Q: The target is the molybdopterin synthase sulfur carrier subunit from Nocardioides: MNETEVIRVRYWAAARSAAGVAEETVAVPGPVSLTALREELLARHPDGRLGDVVKVCSVLVGDRPVSSGDPAEVVVRPGETVEFLPPFAGG

The starting antibody Fv, numbered sequentially along each chain, is: VH: QVQLQESGPGLVKPSETLSLTCTVSGFSITDLLWHWVRQAPGKGLEWLGVIYYRGLTFYNTPFTSRLTISVDTSKNQFSLKLSSVTAADTAVYYCARDDDDTFGHWGQGTLVTVSS VL: EIVLTQSPDFQSVTPKEKVTITCRASQSVYNFLHWYQQKPDQSPKLLIKHATTLESGIPSRFSGSGSGTDFTLTINSLEAEDAATYYCQQTLSTPSTFGQGTKLEIK

Computed backbone of the complex, before any changes:
Amino acid sequence: MNETEVIRVRYWAAARSAAGVAEETVAVPGPVSLTALREELLARHPDGRLGDVVKVCSVLVGDRPVSSGDPAEVVVRPGETVEFLPPFAGG
Amino acid sequence: QVQLQESGPGLVKPSETLSLTCTVSGFSITDLLWHWVRQAPGKGLEWLGVIYYRGLTFYNTPFTSRLTISVDTSKNQFSLKLSSVTAADTAVYYCARDDDDTFGHWGQGTLVTVSS
Amino acid sequence: EIVLTQSPDFQSVTPKEKVTITCRASQSVYNFLHWYQQKPDQSPKLLIKHATTLESGIPSRFSGSGSGTDFTLTINSLEAEDAATYYCQQTLSTPSTFGQGTKLEIK
Repeated sequence: MNETEVIRVRYWAAARSAAGVAEETVAVPGPVSLTALREELLARHPDGRLGDVVKVCSVLVGDRPVSSGDPAEVVVRPGETVEFLPPFAGG
Repeated sequence: QVQLQESGPGLVKPSETLSLTCTVSGFSITDLLWHWVRQAPGKGLEWLGVIYYRGLTFYNTPFTSRLTISVDTSKNQFSLKLSSVTAADTAVYYCARDDDDTFGHWGQGTLVTVSS
Repeated sequence: EIVLTQSPDFQSVTPKEKVTITCRASQSVYNFLHWYQQKPDQSPKLLIKHATTLESGIPSRFSGSGSGTDFTLTINSLEAEDAATYYCQQTLSTPSTFGQGTKLEIK
């Protein structure tokens, strides 16, 4: 599988502790919403902790911070990296 | 072995800028998050802020107008500047590494006194 | 902001006693609650992570319990070297916050 067929996910701080790994990849057929990506990640981590942590995370898609808008409107493309960080700007 | 070491002037005049640097050895600052914490004499621990190596920061609410945390990845260092200091900013300043959501590694701390 | 309130503020203790220190969060922090020990003129030292997990190298007489809003640090059979100030910390919400501290002294 080449880089353009996956989204890379990196976890930091509480999100890393909840996920139990520093990073993982998600194979995708094309662009997906941040909401859809989040649902896939939560399904992979069923103990519930990651779900609660990501609700308060700041998110980067590539090098772009995701604003406080609707995550269903945020598109993540194959080859991009999504990072879950402490709530830097905007909480 | 991972070591963090704070450095900077131990005496700062009121209204001036407090400036400290944390030098990290034995570990790359691009792999984790980095924090500043302070402790006034005889008081508890006060979290100041955090930096992600690409420059994103979050500062504790009382400090948002005066605090700047920055990183220099080429020197494996991160720094703190606190402007317009008063005697209330006299404290031991610690840098700390975020080890999976906990602070397992701390610098030894450096006392900064704000006095004429 | 999440406020952590420790109890007691101060306790004078006898060696070999069981010591209990509590930390109450103003809202749920799940298990993102950690305990530190600080001796005079030293940096804080991590004891317990994520409410219950003992940090490597910490004696087994230390244990942590609780989740949500109510947490307890227990020292089972206190030793003289355990005289220190103890802090709880939450890391769920940024800004991270510490409890006000609990000072233990030896009688």

A: All structures and binding outcomes here are predictions, and none comes from measurement.

Q: In the first round, does VH D101→M weaken binding?

A: Yes, it is predicted to. The CDR-H3 aspartate rests against target A13 and A14, where a helix begins. Aspartate often suits a helix's exposed starting end, which methionine cannot cap. That is only an inference, since the variant has no reliable pose.

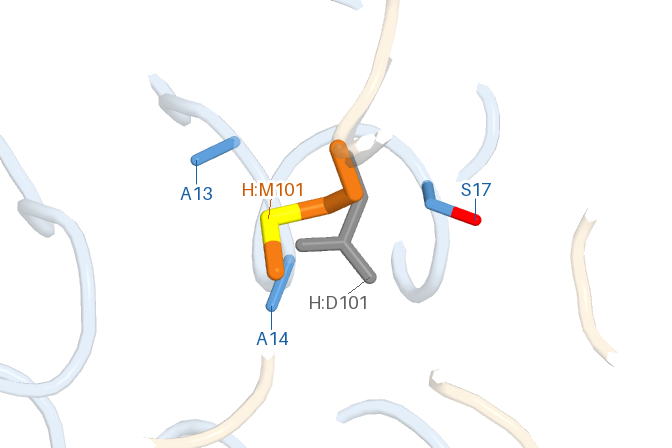
VH D101→M beside target A13, A14 and S17, with the old side chain gray, the new one orange and target residues blue. Here and below, any dashes link polar atoms that lie close in one sampled model; only those that persist from model to model count as bonds in the text.

Q: Is the VH D31→W variant predicted to bind more strongly?

A: No, it appears to bind more weakly. This CDR-H1 aspartate only grazes target W12 and R16. Tryptophan adds bulk and removes a negative charge near that arginine. Either could matter, but the resulting complex is too uncertain to tell.

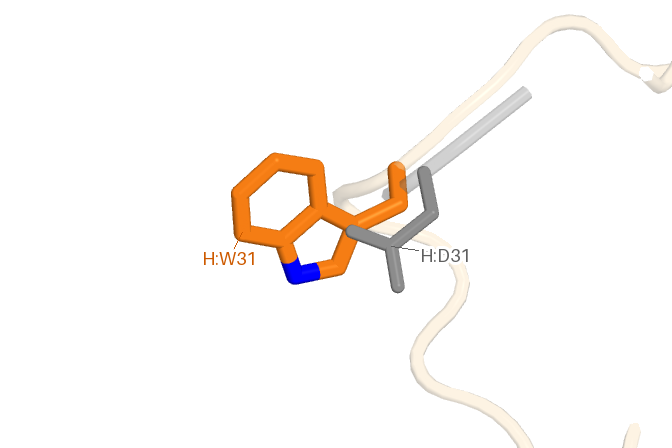
VH D31→W, with no target residue close enough to draw.

Q: Is binding enhanced by VH D98→F?

A: No, predicted binding is diminished. The CDR-H3 aspartate lies against target A13, and with phenylalanine no dependable pose emerges. A large nonpolar ring may fit poorly in this acidic loop.

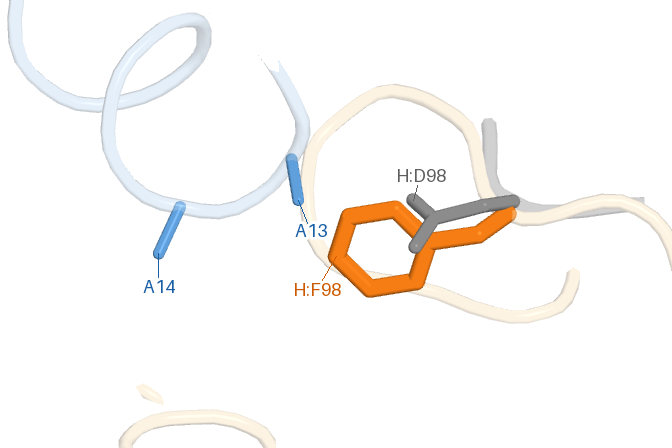
VH D98→F, laid onto the earlier design's pose, with target A13 and A14.

Q: Is binding gained or reduced with VH Y52→M?

A: Neither; it is predicted to stay about the same. In CDR-H2, the tyrosine touches target W12, L60, L85 and F88 and hydrogen-bonds to target E83. Methionine keeps only the contact with L85. Meanwhile VH Y53 meets target W12 and VL T94 bonds to the backbone of target P87, which may compensate. The starting design remains the current lead.

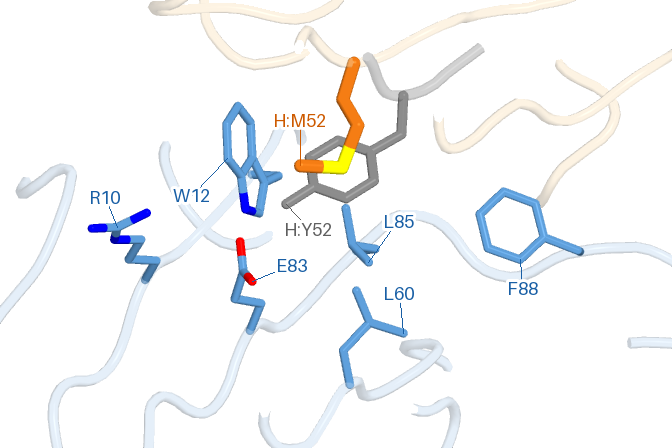
VH Y52→M among target R10, W12, L60, E83, L85 and F88.

Q: How does VH L32→T rate for affinity: positive, negative or null?

A: Positive, by prediction. Both side chains at this CDR-H1 position merely brush target W12 and R16, so the benefit looks indirect. VL T94 gains a hydrogen bond to the backbone of target P87, and VH R54 no longer sits near the like-charged target R10. These may outweigh the lost contact between VH L56 and target L60. The variant becomes the current lead.

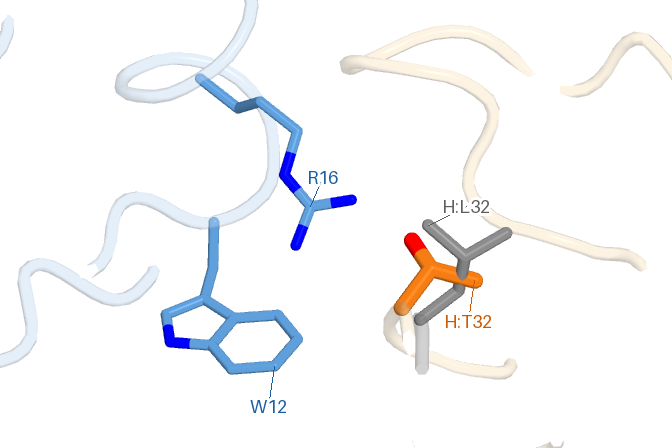
VH L32→T near target W12 and R16.

Q: Does VH D101→T leave binding unchanged?

A: No, predicted binding goes down sharply. Aspartate sits against target A13 and A14, whereas the threonine variant cannot be placed reliably. Since a small polar residue falls short just as methionine does, the carboxylate itself probably matters.

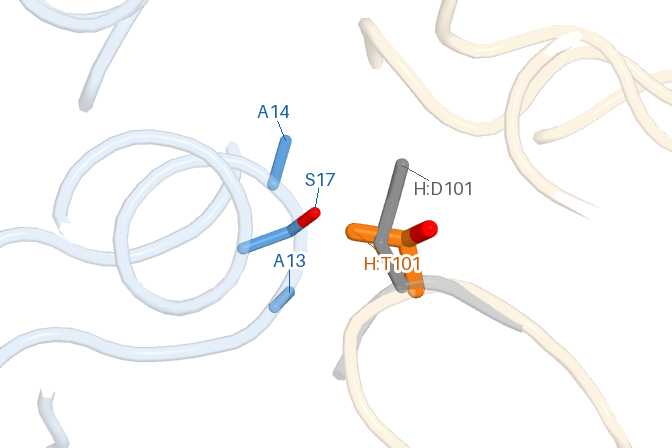
VH D101→T beside target A13, A14 and S17.

Q: Does VH R54→Y weaken binding?

A: Yes, the predicted loss is large. The CDR-H2 arginine forms a salt bridge with target E83, which neutral tyrosine cannot make. Losing that charge pair is the likely cause, though the variant's pose is unresolved.

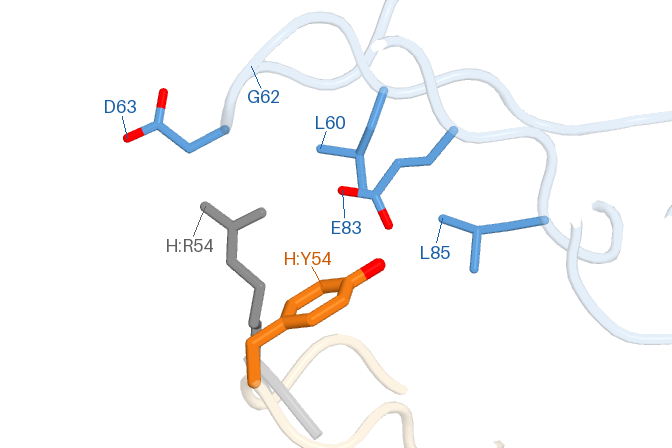
VH R54→Y, laid onto the earlier design's pose, with target L60, G62, D63, E83 and L85.

Q: Is VH D98→F predicted to bind more strongly now that the current lead carries VH T32?

A: No, it appears to bind far more weakly. The aspartate's contact with target A13 again gives way to an uncertain complex. Phenylalanine seems unsuitable here in either background.

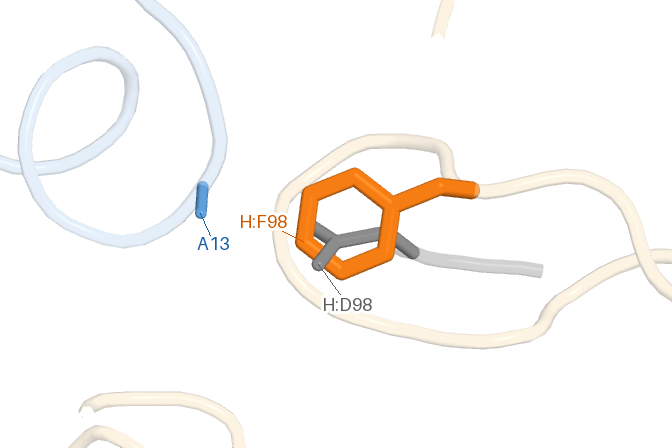
VH D98→F next to target A13.

Q: Is binding enhanced by VL L92→G?

A: No, it is predicted to be diminished. The CDR-L3 leucine makes hydrophobic contact with V53 and V56 on a target helix. Glycine has no side chain to offer and keeps no consistent contact. VH Y52 also loses target L60 and VH D100 loses target R16, although VH L56 regains target L60. The leucine stays.

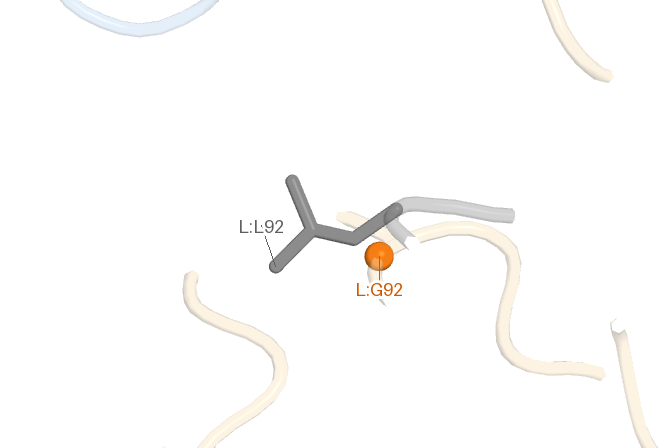
VL L92→G, with the old binder laid onto the new pose and no target residue close enough to draw.

Q: Is binding gained or reduced with VH Y52→R?

A: Greatly reduced, in the prediction. Tyrosine covers target W12, L60 and L85 while bonding to target E83. Arginine could in principle pair with that glutamate, yet no credible pose results. As methionine is tolerated, this largely hydrophobic patch probably disfavors a charged group.

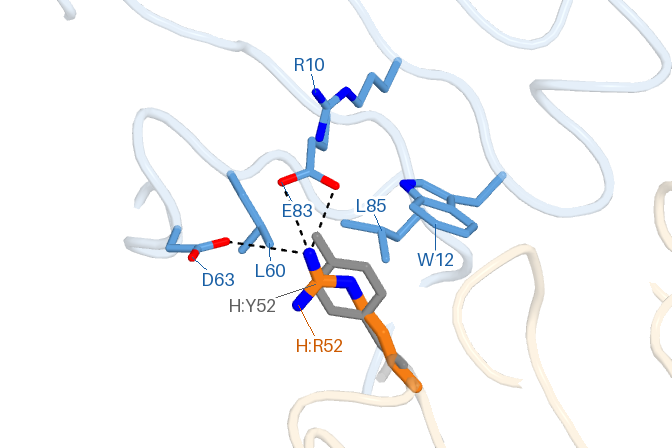
VH Y52→R among target R10, W12, L60, D63, E83 and L85.

Q: Is VH F58→S positive, negative or null for affinity?

A: Most likely positive, as modelled. Serine at this CDR-H2 position still touches target F88, as phenylalanine does, and VH L56 recovers its contact with target L60. The smaller residue may let the loop settle more comfortably. The substitution joins the current lead.

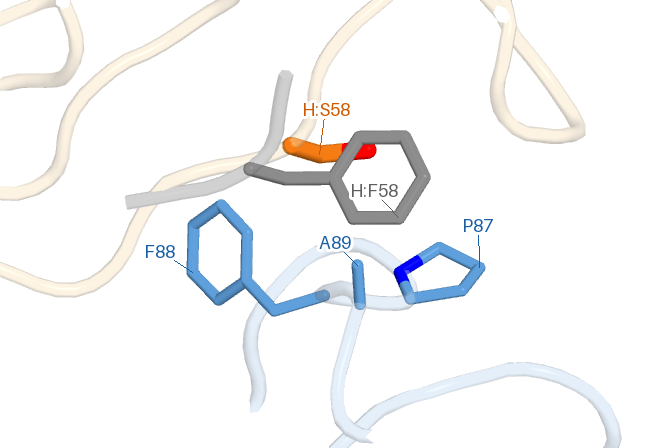
VH F58→S beside target P87, F88 and A89.

Q: Does VL H50→N leave binding unchanged?

A: No, predicted binding goes up. The CDR-L2 histidine touches target S17 and hydrogen-bonds to it. Asparagine keeps that bond and adds one to target R49, which also gains a hydrogen bond from VL N31 and contact with VL F32. The compact amide seems to help VL gather around the arginine. This substitution is carried forward.

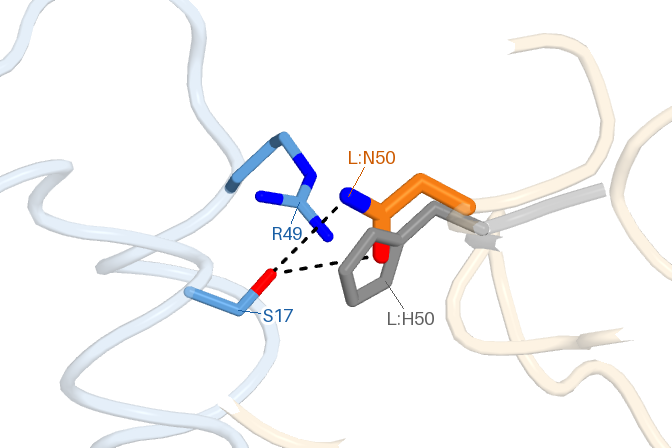
VL H50→N with target S17 and R49.

Q: Does VL F32→V weaken binding?

A: Yes, it is predicted to weaken it greatly. The CDR-L1 ring spans target A14, A18 and R49, while valine hardly reaches A14. The hydrogen bonds from VL N31 to target R49 and from VH S58 to the backbone of target P87 disappear, as does VL L92's contact with target V53. Valine is probably too short to bridge the two target helices.

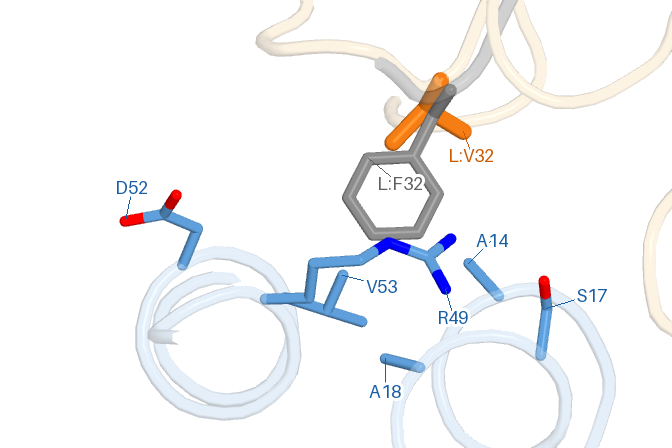
VL F32→V among target A14, S17, A18, R49, D52 and V53.

Q: Is the VH D100→L variant predicted to bind more strongly?

A: No, it appears to bind much more weakly. This CDR-H3 aspartate lies along target R16 and forms a salt bridge with it. Leucine preserves the contact without the charge pair, and VL N50 loses its bond to target S17. Contact alone is apparently insufficient here.

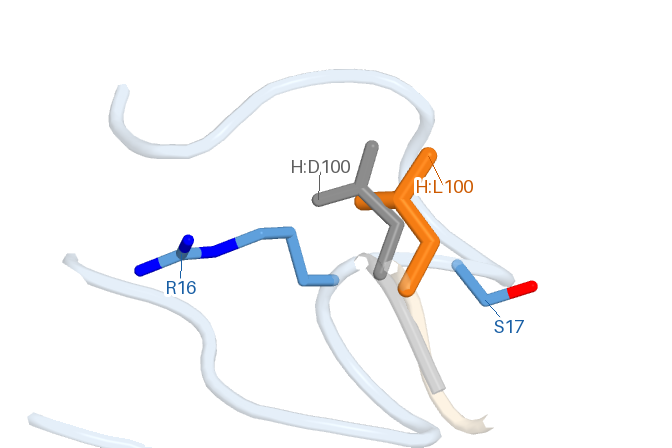
VH D100→L beside target R16 and S17.

Q: Is binding enhanced by VH V50→I together with VL F32→E?

A: No, modelled binding is much diminished. In CDR-H2, isoleucine meets target F88 just as valine does. Glutamate trades the ring's contacts with target A14, A18 and R49 for a salt bridge to R49. VH D100 gains contact with target S17, but VL Y30 loses target D52, VL L92 loses target V53, and VH S58 loses its bond to the backbone of target P87. The VL F32→V round makes the missing ring a plausible cause, though this pair's effects cannot be separated. Neither is kept.

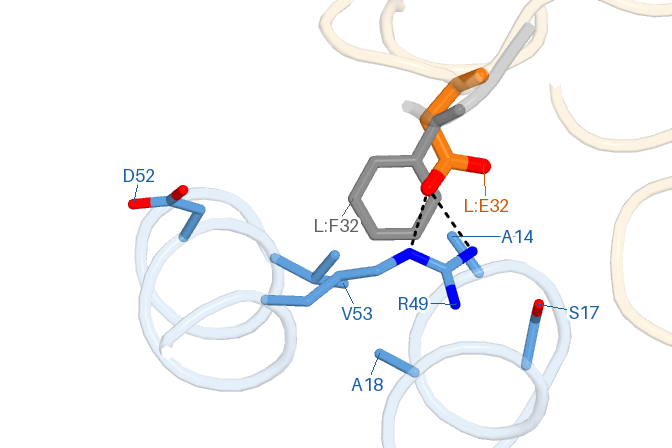
VL F32→E among target A14, S17, A18, R49, D52 and V53.

Q: Is binding gained or reduced with VL N31→W?

A: It is predicted to be much reduced. The CDR-L1 asparagine touches target R49 and hydrogen-bonds to it, while tryptophan only leans on it. VL F32 and VL N50 also lose their hold on that arginine, and VL L92 loses target V53. The bulky ring probably disrupts the arrangement around R49.

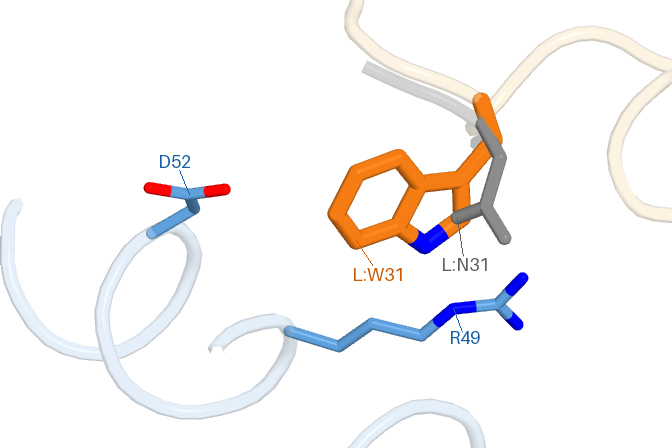
VL N31→W near target R49 and D52.

Q: How do VL N31→D and VL S96→Y together rate for affinity?

A: Positive, according to the prediction. Aspartate turns the hydrogen bond with target R49 into a salt bridge, although VL N50 gives up its own bond to that arginine. In CDR-L3, serine has no consistent target contact, and tyrosine lightly touches target A13 and P86. The charge pair is an appealing explanation, but neither substitution appears alone, so neither can take the credit. Both enter the current lead.

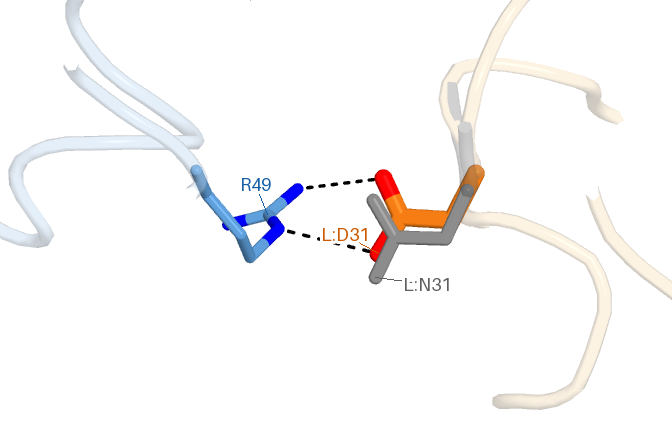
VL N31→D beside target R49.

Q: Which design ranks highest overall?

A: The one carrying VH L32→T, VH F58→S, VL N31→D, VL H50→N and VL S96→Y. It has a confidently modelled interface and is predicted to bind far better than the start. Its sequence is: VH: QVQLQESGPGLVKPSETLSLTCTVSGFSITDTLWHWVRQAPGKGLEWLGVIYYRGLTSYNTPFTSRLTISVDTSKNQFSLKLSSVTAADTAVYYCARDDDDTFGHWGQGTLVTVSS VL: EIVLTQSPDFQSVTPKEKVTITCRASQSVYDFLHWYQQKPDQSPKLLIKNATTLESGIPSRFSGSGSGTDFTLTINSLEAEDAATYYCQQTLSTPYTFGQGTKLEIK

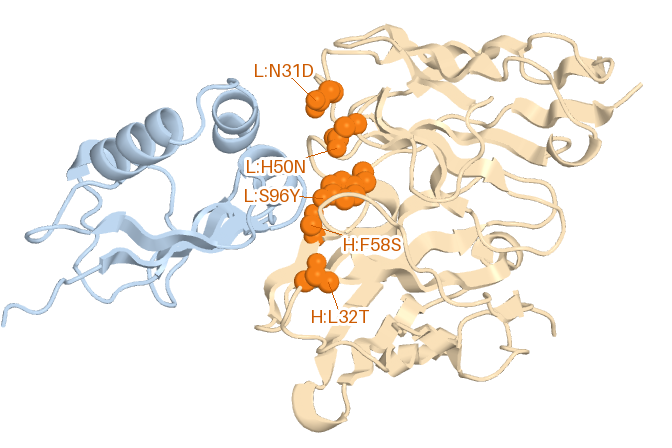
The whole final complex, with the target pale blue, the binder pale orange and side chains that differ from the start as orange spheres.

Q: What does this target want from a binder?

A: The predictions favor well-placed charges around hydrophobic contacts. In CDR-H3 they favor aspartates: VH D98 against target A13, VH D100 paired with target R16, and VH D101 bonded to the backbone of target A14. VH R54 supplies the opposite charge for target D63 and E83. Compact polar residues suit target R49 and S17, which are met by VL D31 and VL N50 respectively.

For the nonpolar surfaces, they favor tyrosine or methionine at VH 52 by target L85, an aromatic ring at VL 32 against target A14, R49 and V53, and leucine at VL 92 against target V56. Smaller polar side chains do better at VH 32 and VH 58, as threonine and serine.

They argue against replacing the CDR-H3 aspartates or VH R54 with neutral residues, putting arginine at VH 52, placing tryptophan at VH 31 or VL 31, and shrinking VL F32 or VL L92.